The target is a peptidase M15A C-terminal domain-containing protein from Pseudomonadota: MGNLTTNISRHELECNCGECDVNIQDHEPIIQVVQNVCDVFAEIFGVKKVVLIITSPARCYEYNRIPVAEGGPGSDDQSQHPRCNAIDFIILVNGKQVNPERIHAYLCTRHPHKYGFGLYKGKGKSKGFNHADTRAAEARWVAS

The starting binder is a nanobody of 112 residues: EVQLVESGGGLVQAGGSLRLSCVASGIIDDWQVLAWYRQPPGNERDWVATIYRSVTDSADSVKGRFTVSRDNAKNTLYLQMNSLEPEDTATYYCWDDYDEIWGQGTLVTVSS

The predicted pose of the binder on its target:
Amino acid sequence: MGNLTTNISRHELECNCGECDVNIQDHEPIIQVVQNVCDVFAEIFGVKKVVLIITSPARCYEYNRIPVAEGGPGSDDQSQHPRCNAIDFIILVNGKQVNPERIHAYLCTRHPHKYGFGLYKGKGKSKGFNHADTRAAEARWVAS
Amino acid sequence: EVQLVESGGGLVQAGGSLRLSCVASGIIDDWQVLAWYRQPPGNERDWVATIYRSVTDSADSVKGRFTVSRDNAKNTLYLQMNSLEPEDTATYYCWDDYDEIWGQGTLVTVSS
């Protein structure tokens, strides 16, 4: 069990750079948006708890601009991660990844007319991942 | 076609250690979800540990004792098992989530 919510611990929301104090604050709606996904999919699959892997939480502006070739996220200036309201993640049930398309569909239906939801299909041997942020205006996209 | 072959199982005393290997016949990369499961005698197959990119997670029953890792250059997934208990006795399987395939399994027996 996490120390913020069932699936989320404080340390998982810190910038991956390791050198700053940028973090998603406890009151940010993104935390409950992602926890709700975890709860819904736990119920769908009939398990007590899903496993949430957060791969991109808050990012400081310097870290956000680091190219993938140099070990960074490879994001552009339009990313919401520096606004500390965004999370990239995958969900596992009994060790197997839930199809990100199902998660994307759920998010888009649950939160019409607001928030940013991205479906990343991935390359190579990836089944993809989900992006969620709590921007005020609706944004939906599919990317590689 | 991709195949997974586990090895490293055997008989070990309680408190001991073993390292399991799972060699894939195809290329593995950081973006795959790769996992270990185990099936105790007469029971269902239970999740043990998963690796995705640089992040790992494991079942509460093995947390702190088992460590999953991989070597992409060798197409190999590892499970380091420490502080083994009789309850860890099971056939251990690796799982490749992308290809949706299981290995053949390797038996671990932990005696008192």

The site combines a largely hydrophobic patch on the target's strands (Val51, Ile53, Thr55, Ile90, Leu92, Phe129) with two loops. One runs from Asn94 to Gln97, and the other carries Lys125, Ser126 and Lys127. Residues are numbered sequentially along each chain, without an antibody numbering scheme.

Every structure and outcome here is a computed prediction, and none has been measured. Each trial modifies the baseline, meaning the best design so far.

## Trial 1: W31S, S54R, D57N

Trp31 in CDR1 rests against the target's Ser126. In CDR2, Ser54 has no lasting contact and Asp57 meets the target's Val51. Following these replacements, the target is predicted to be bound better than by the starting design, and all three carry forward.

Ser31 only grazes the target's Lys123, Lys125 and Ser126, Arg54 finds no steady partner, and Asn57 stays against Val51. The binder's Ile27 and Asp29 also lose hydrogen bonds to Lys125, so the contacts do not explain the gain.

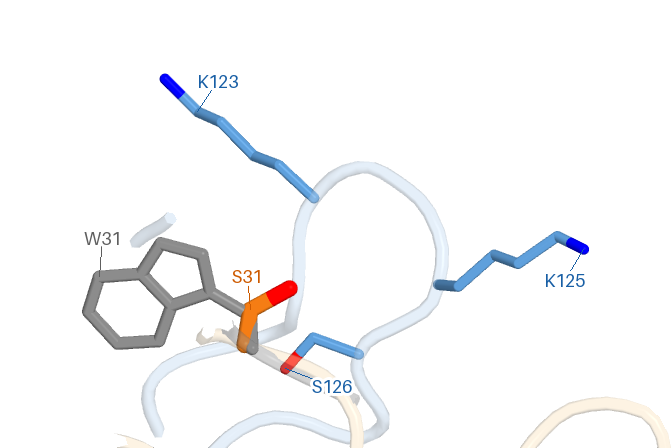
W31S beside the target's Lys123, Lys125 and Ser126, with the old side chain gray, the new one orange and target residues blue. Here and below, any dashes link polar atoms that lie close in one sampled model; the text counts only contacts that most of the models share.

## Trial 2: S31D

Ser31, at the fringe of the target's Lys125 loop, becomes aspartate. Predicted binding by the S31D variant surpasses that of the baseline, and Asp31 is kept.

Asp31 merely brushes the target's Lys125 and Ser126, while the binder's Arg53 gains contact with the target's Phe129. A negative charge near this lysine-rich loop may help even without a salt bridge.

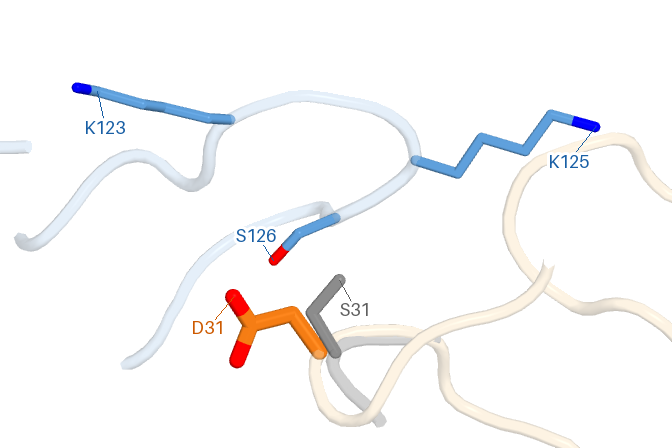
S31D beside the target's Lys123, Lys125 and Ser126.

## Trial 3: N57W

Asn57 sits against the target's Val51. The modelled interface after N57W is plausibly less stable, so asparagine stays.

Tryptophan reaches the same valine and adds no partner of its own, while contacts elsewhere are both gained and lost. Its large ring may simply be awkward to accommodate here.

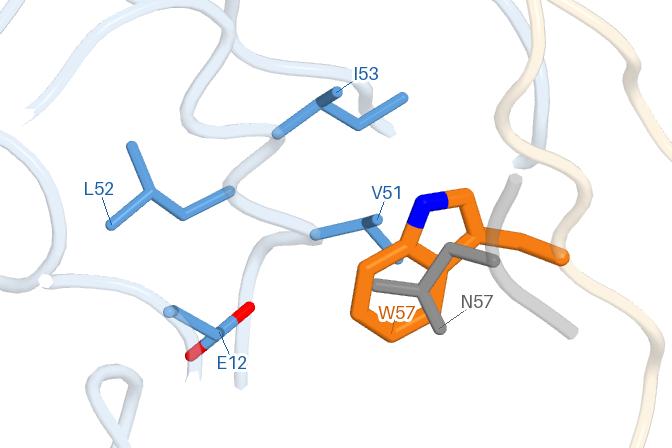
N57W with the target's Glu12, Val51, Leu52 and Ile53.

## Trial 4: D97E, Y98D, D99E

In CDR3, Asp97 forms a salt bridge with the target's Lys127 and a hydrogen bond to its Gln97 backbone. Tyr98 lies against the target's Lys125 and Ser126, and Asp99 pairs with that same lysine. With these replacements, the predicted complex seems far more loosely bound, and the baseline stands.

The variant has no reliable placement on the target. Extra negative charge is apparently not enough for this basic loop; the reach of the acids, the aromatic ring or both may matter.

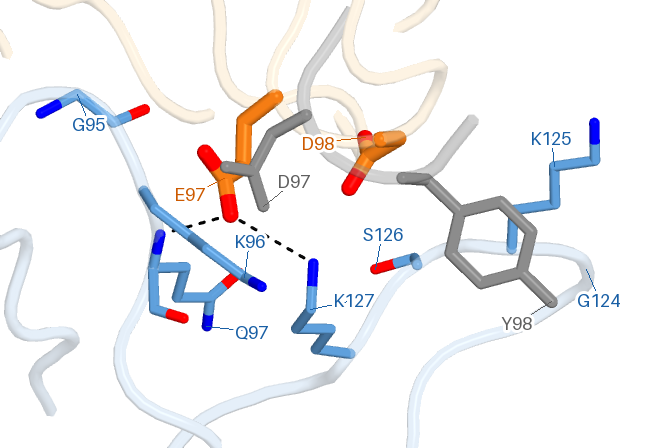
D97E and Y98D with the target's Gly95 to Gln97 and Gly124 to Lys127.

## Trial 5: L34M, V55Y, N57D

Leu34 in CDR1 has no regular partner, Val55 in CDR2 touches the target's Ile53 and Thr55, and Asn57 meets its Val51. The interaction made by this variant is expected to keep roughly the strength of the baseline, which stays unchanged.

Tyr55 and Asp57 inherit their predecessors' partners, and Met34 still has none. Covering much the same surface may explain the tie, although opposing effects could also cancel.

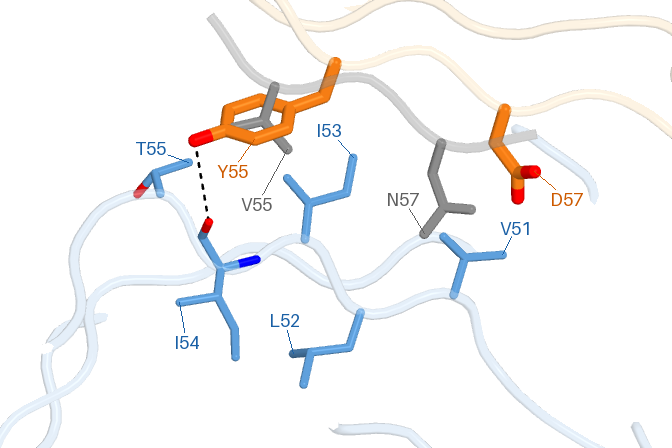
V55Y and N57D along the target's Val51 to Thr55.

## Trial 6: Q32E, Y52V

Gln32 in CDR1 leans on the target's Lys125, while Tyr52 in CDR2 spans its Ile53, Thr55 and Ile90. Following both replacements, the target is predicted to be bound far worse than by the baseline. Neither is kept.

Glu32 gains a salt bridge with Lys125, but Val52 hardly reaches the strands. The binder shifts, and its framework residues Tyr37 and Trp47 lose contacts with the target's Asn94 loop. Losing the ring plausibly costs more than the new charge pair returns.

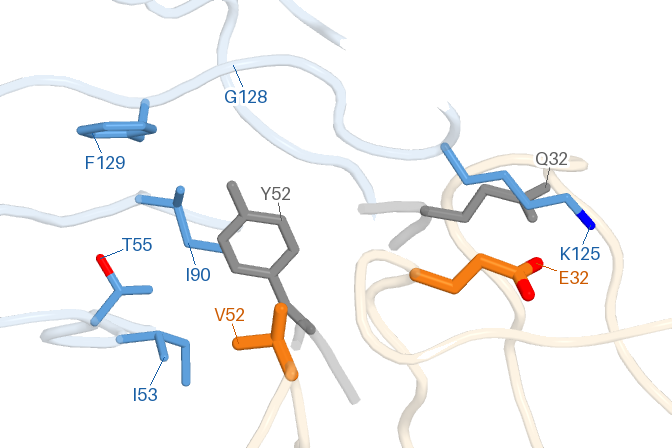
Y52V and Q32E with the target's Ile53, Thr55, Ile90 and Lys125.

## Trial 7: T50Y, Y98S

Thr50 in CDR2 nestles against the target's Leu92, and Tyr98 covers its Lys125 and Ser126. Computed binding by this variant trails far behind that of the baseline, so both replacements are dropped.

The binder adopts a different pose, with Tyr50 hydrogen-bonding to the target's Glu12 and touching its Ile53. Ser98 only skims Lys125. Crowding at position 50, the missing ring at 98 or both could be responsible.

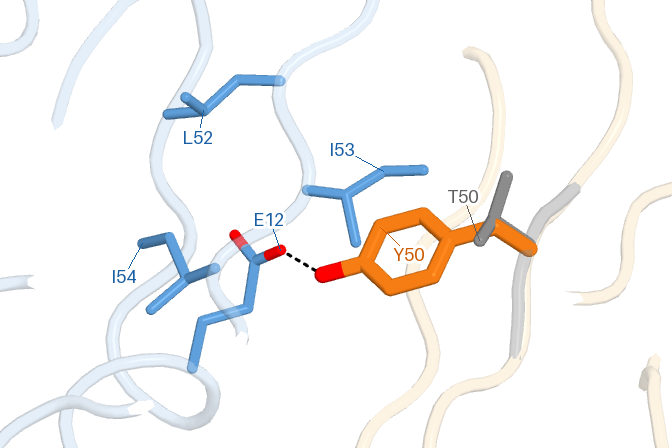
T50Y near the target's Glu12 and Leu52 to Ile54, with the baseline laid onto the variant's pose.

## Trial 8: D97T, Y98K

Asp97 links the target's Gln97 and Lys127, and Tyr98 sits against its Lys125 and Ser126. The modelled interface after these replacements is plausibly far less stable, and the baseline is retained.

No dependable pose emerges. Removing an acid and adding a lysine probably makes CDR3 a poor match for the positive loop, and the ring is lost too.

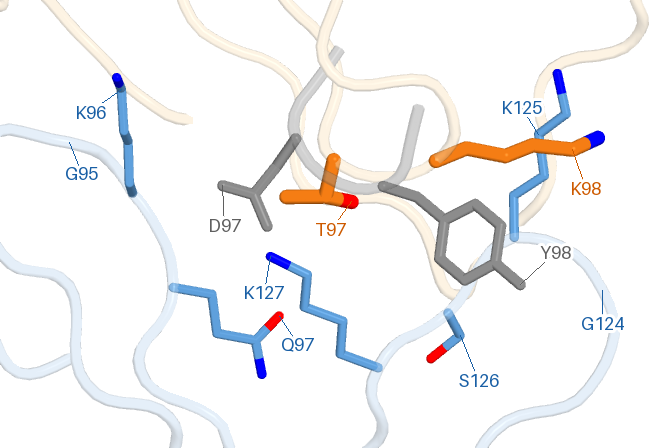
D97T and Y98K laid onto the baseline pose, near the target's Gln97, Lys125, Ser126 and Lys127.

## Trial 9: D31T, Y98R

Asp31 and Tyr98 both touch the target's Lys125 and Ser126, the aspartate only lightly. With D31T and Y98R, the computed complex seems much more loosely bound, and neither carries forward.

The binder's position becomes uncertain. Charge repulsion may contribute, but acidic, small and basic residues at 98 have now all accompanied large losses. That suggests the tyrosine matters, though it has never changed alone.

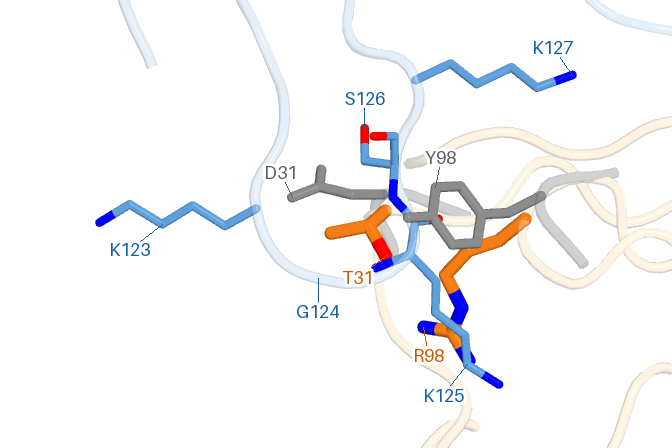
Y98R and D31T laid onto the baseline pose, beside the target's Lys123 to Lys127.

## Trial 10: R53N, D97Y

The binder's Arg53 in CDR2 contacts the target's Phe129, while Asp97 holds the target's Gln97 and Lys127. The predicted interaction loses a great deal of strength against the baseline, which remains in place.

This variant cannot be placed with confidence either. Tyrosine is bulky and cannot form aspartate's salt bridge, which is a likely cause, although R53N may share the blame.

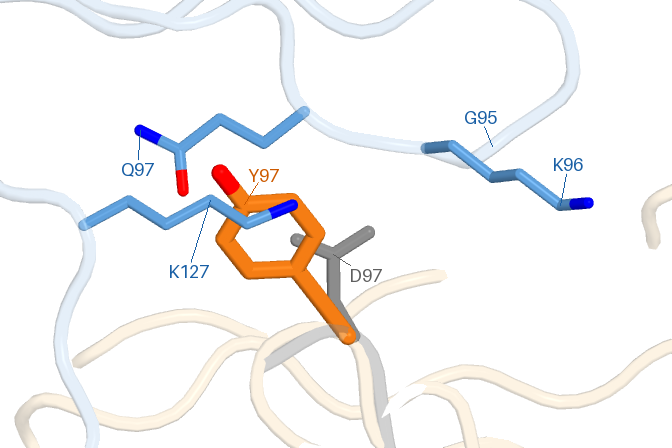
D97Y laid onto the baseline pose, with the target's Gly95, Lys96, Gln97 and Lys127.

## Trial 11: D31W, V55K, N57D

Asp31 skirts the target's Lys125 and Ser126, Val55 meets its Ile53 and Thr55, and Asn57 its Val51. Following these replacements, the target is expected to be bound about as well as by the baseline. None is adopted.

Trp31 reaches the target's Phe129 as the binder's Arg53 lets go of it. Lys55 keeps the Ile53 contact, and Asp57 the Val51 contact. These positions appear tolerant, and the aromatic contact may offset the loss of Asp31.

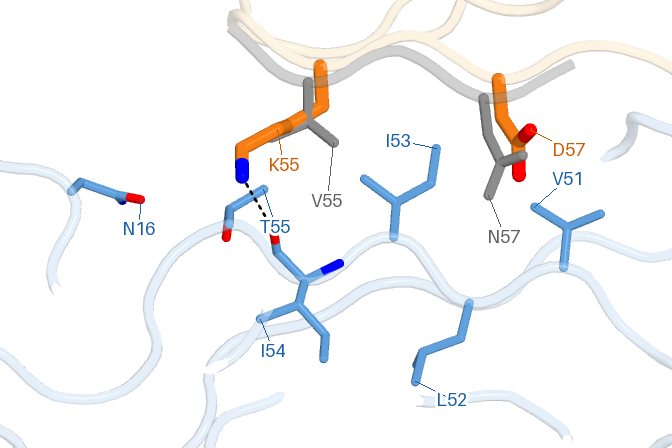
V55K and N57D with the target's Asn16 and Val51 to Thr55.

## Trial 12: V55F, S58Y

Val55 rests on the target's Ile53 and Thr55, whereas Ser58, also in CDR2, makes no consistent contact. Predicted binding by this variant surpasses that of the baseline, and both replacements carry forward.

Phe55 keeps valine's partners, and Tyr58 has no steady one. The binder's Thr50 gains a hydrogen bond to the target's Gly95 backbone, but that also appeared in the tie of trial 5. A nonpolar ring may cover Ile53 well, though its effect cannot be separated from that of Tyr58.

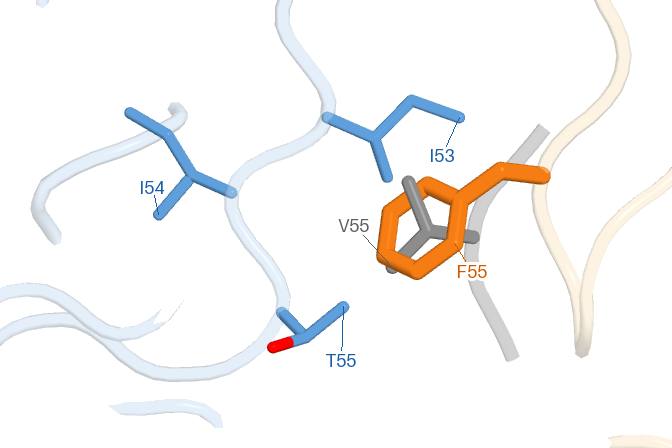
V55F with the target's Ile53, Ile54 and Thr55.

## Trial 13: D29Q, Y52M, R54K

Asp29 in CDR1 grazes the target's Gly124 and Lys125, Tyr52 covers its Ile53, Thr55 and Ile90, and Arg54 just reaches its Asn16. The modelled interface after these replacements is plausibly less stable, so they are discarded.

Gln29 adds a hydrogen bond to the Lys125 backbone, and Lys54 has no lasting contact. Met52 retains only Ile90. As with valine, reduced coverage of the strands is the likely cost.

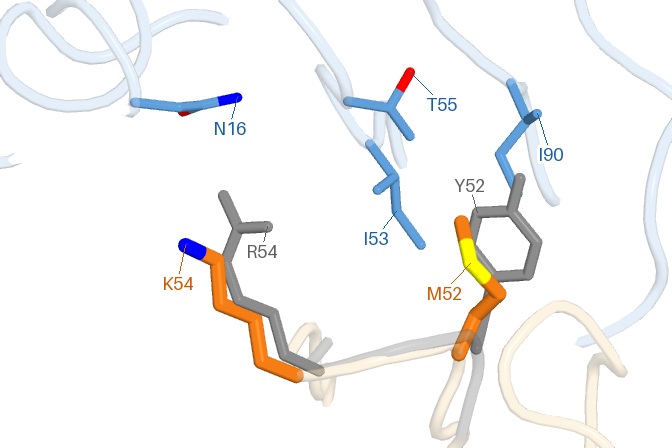
Y52M and R54K with the target's Asn16, Ile53, Thr55 and Ile90.

## Trial 14: T50V

Thr50 touches the target's Leu92 and hydrogen-bonds to its Gly95 backbone. With T50V, the predicted complex seems far more loosely bound, and threonine stays.

Valine still touches both residues, but the hydrogen bond is gone. The two side chains are nearly the same size, so the loss points to the hydroxyl: a methyl in its place probably leaves a polar backbone group unsatisfied.

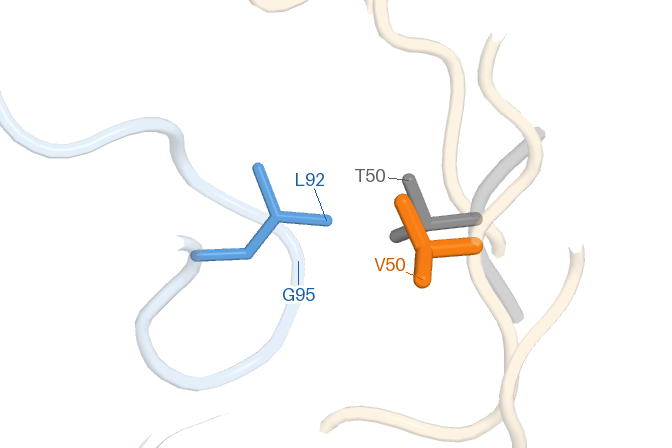
T50V with the target's Leu92 and Gly95.

## Trial 15: D97S

Asp97 lies against the target's Lys96, hydrogen-bonds to its Gln97 backbone, and holds its Lys127 through both a salt bridge and a backbone hydrogen bond. The interaction made by the D97S variant is computed to lose much strength against the baseline, so aspartate stays.

Only the bond from the binder's backbone to Lys127 survives at this position. This lone replacement suggests that the carboxylate is what ties the two target loops to CDR3.

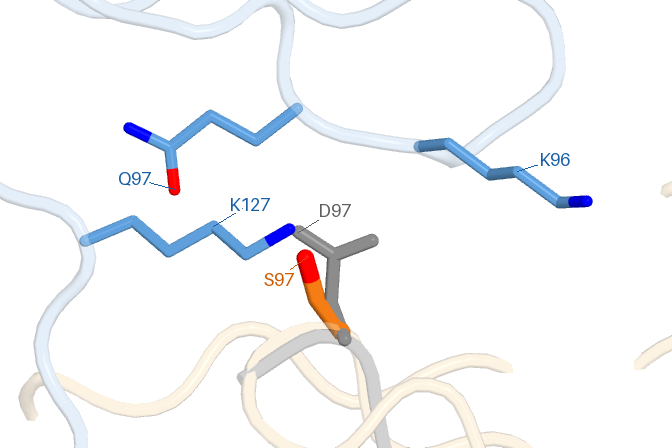
D97S with the target's Lys96, Gln97 and Lys127.

## Trial 16: E100V

Glu100 in CDR3 forms a salt bridge with the target's Lys127. Following E100V, the target is predicted to be bound far worse than by the baseline, and glutamate is retained.

No trustworthy pose remains. Valine cannot pair with a charge, so Lys127 appears to need Glu100 as well as Asp97, though an effect on the shape of CDR3 is also possible.

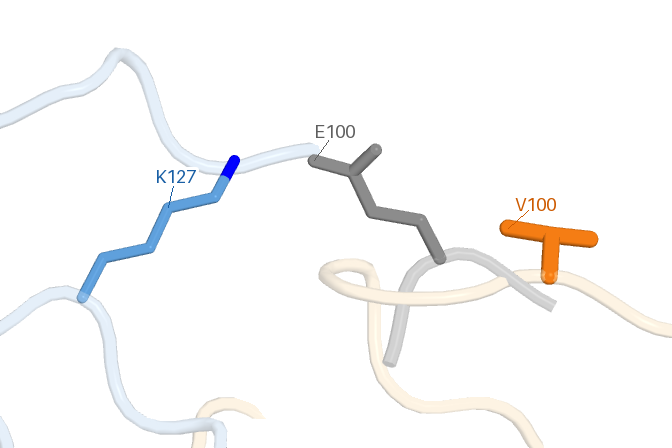
E100V with the target's Lys127.

## Trial 17: I27T, V33S

In CDR1, Ile27 lightly touches the target's Lys125 and Val33 sits against its Gln97. Predicted binding by this variant trails that of the baseline, and neither replacement is kept.

Thr27 makes a backbone hydrogen bond to Lys125, but Ser33 loses hold of Gln97. The binder's Thr50 also loses its bond to the target's Gly95, and Tyr37 its contact with the target's Lys96. Val33 may help seat that loop.

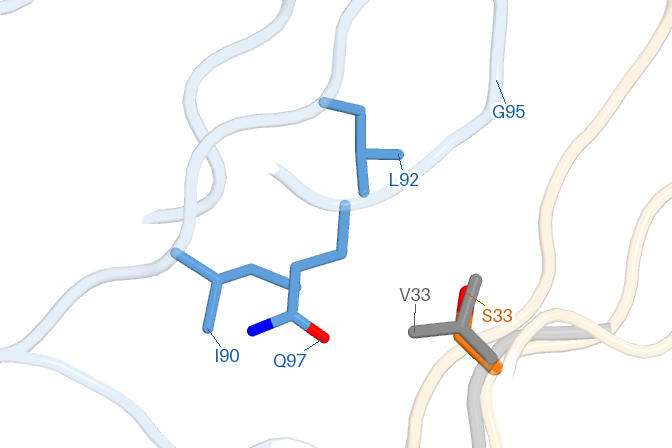
V33S with the target's Ile90, Leu92, Gly95 and Gln97.

## The final design

The best design comes from trial 12. It carries W31D, S54R, V55F, D57N and S58Y, and is predicted to bind far better than the start, with a confidently modelled interface.

Its sequence is: EVQLVESGGGLVQAGGSLRLSCVASGIIDDDQVLAWYRQPPGNERDWVATIYRRFTNYADSVKGRFTVSRDNAKNTLYLQMNSLEPEDTATYYCWDDYDEIWGQGTLVTVSS

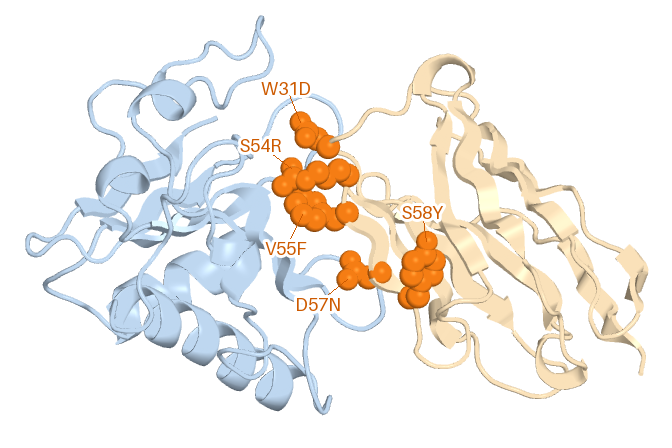
The final complex, with the target pale blue, the binder pale orange and side chains that differ from the start as orange spheres.

## What this target wants

The predictions favor an acidic CDR3, with Asp97 and Glu100 paired to the target's Lys127, and Asp99 and the ring of Tyr98 facing its Lys125. On the strands, they favor the broad ring of the binder's Tyr52. The target's Asn94 to Gln97 loop is best met by the small hydroxyl-bearing Thr50, alongside the binder's Val33, Tyr37, Trp47, Trp95 and Trp102. The evidence is cleanest for Thr50, Asp97 and Glu100, each replaced alone.

The predicted gains come from around this core: aspartate at binder position 31, and combined replacements that include Phe55 and Asn57. Positions 31, 55 and 57 allow some variety, though tryptophan at 57 is disfavored. The predictions argue against removing the CDR3 acids, giving up either tyrosine at 52 or 98, or replacing Thr50 with something nonpolar or bulky.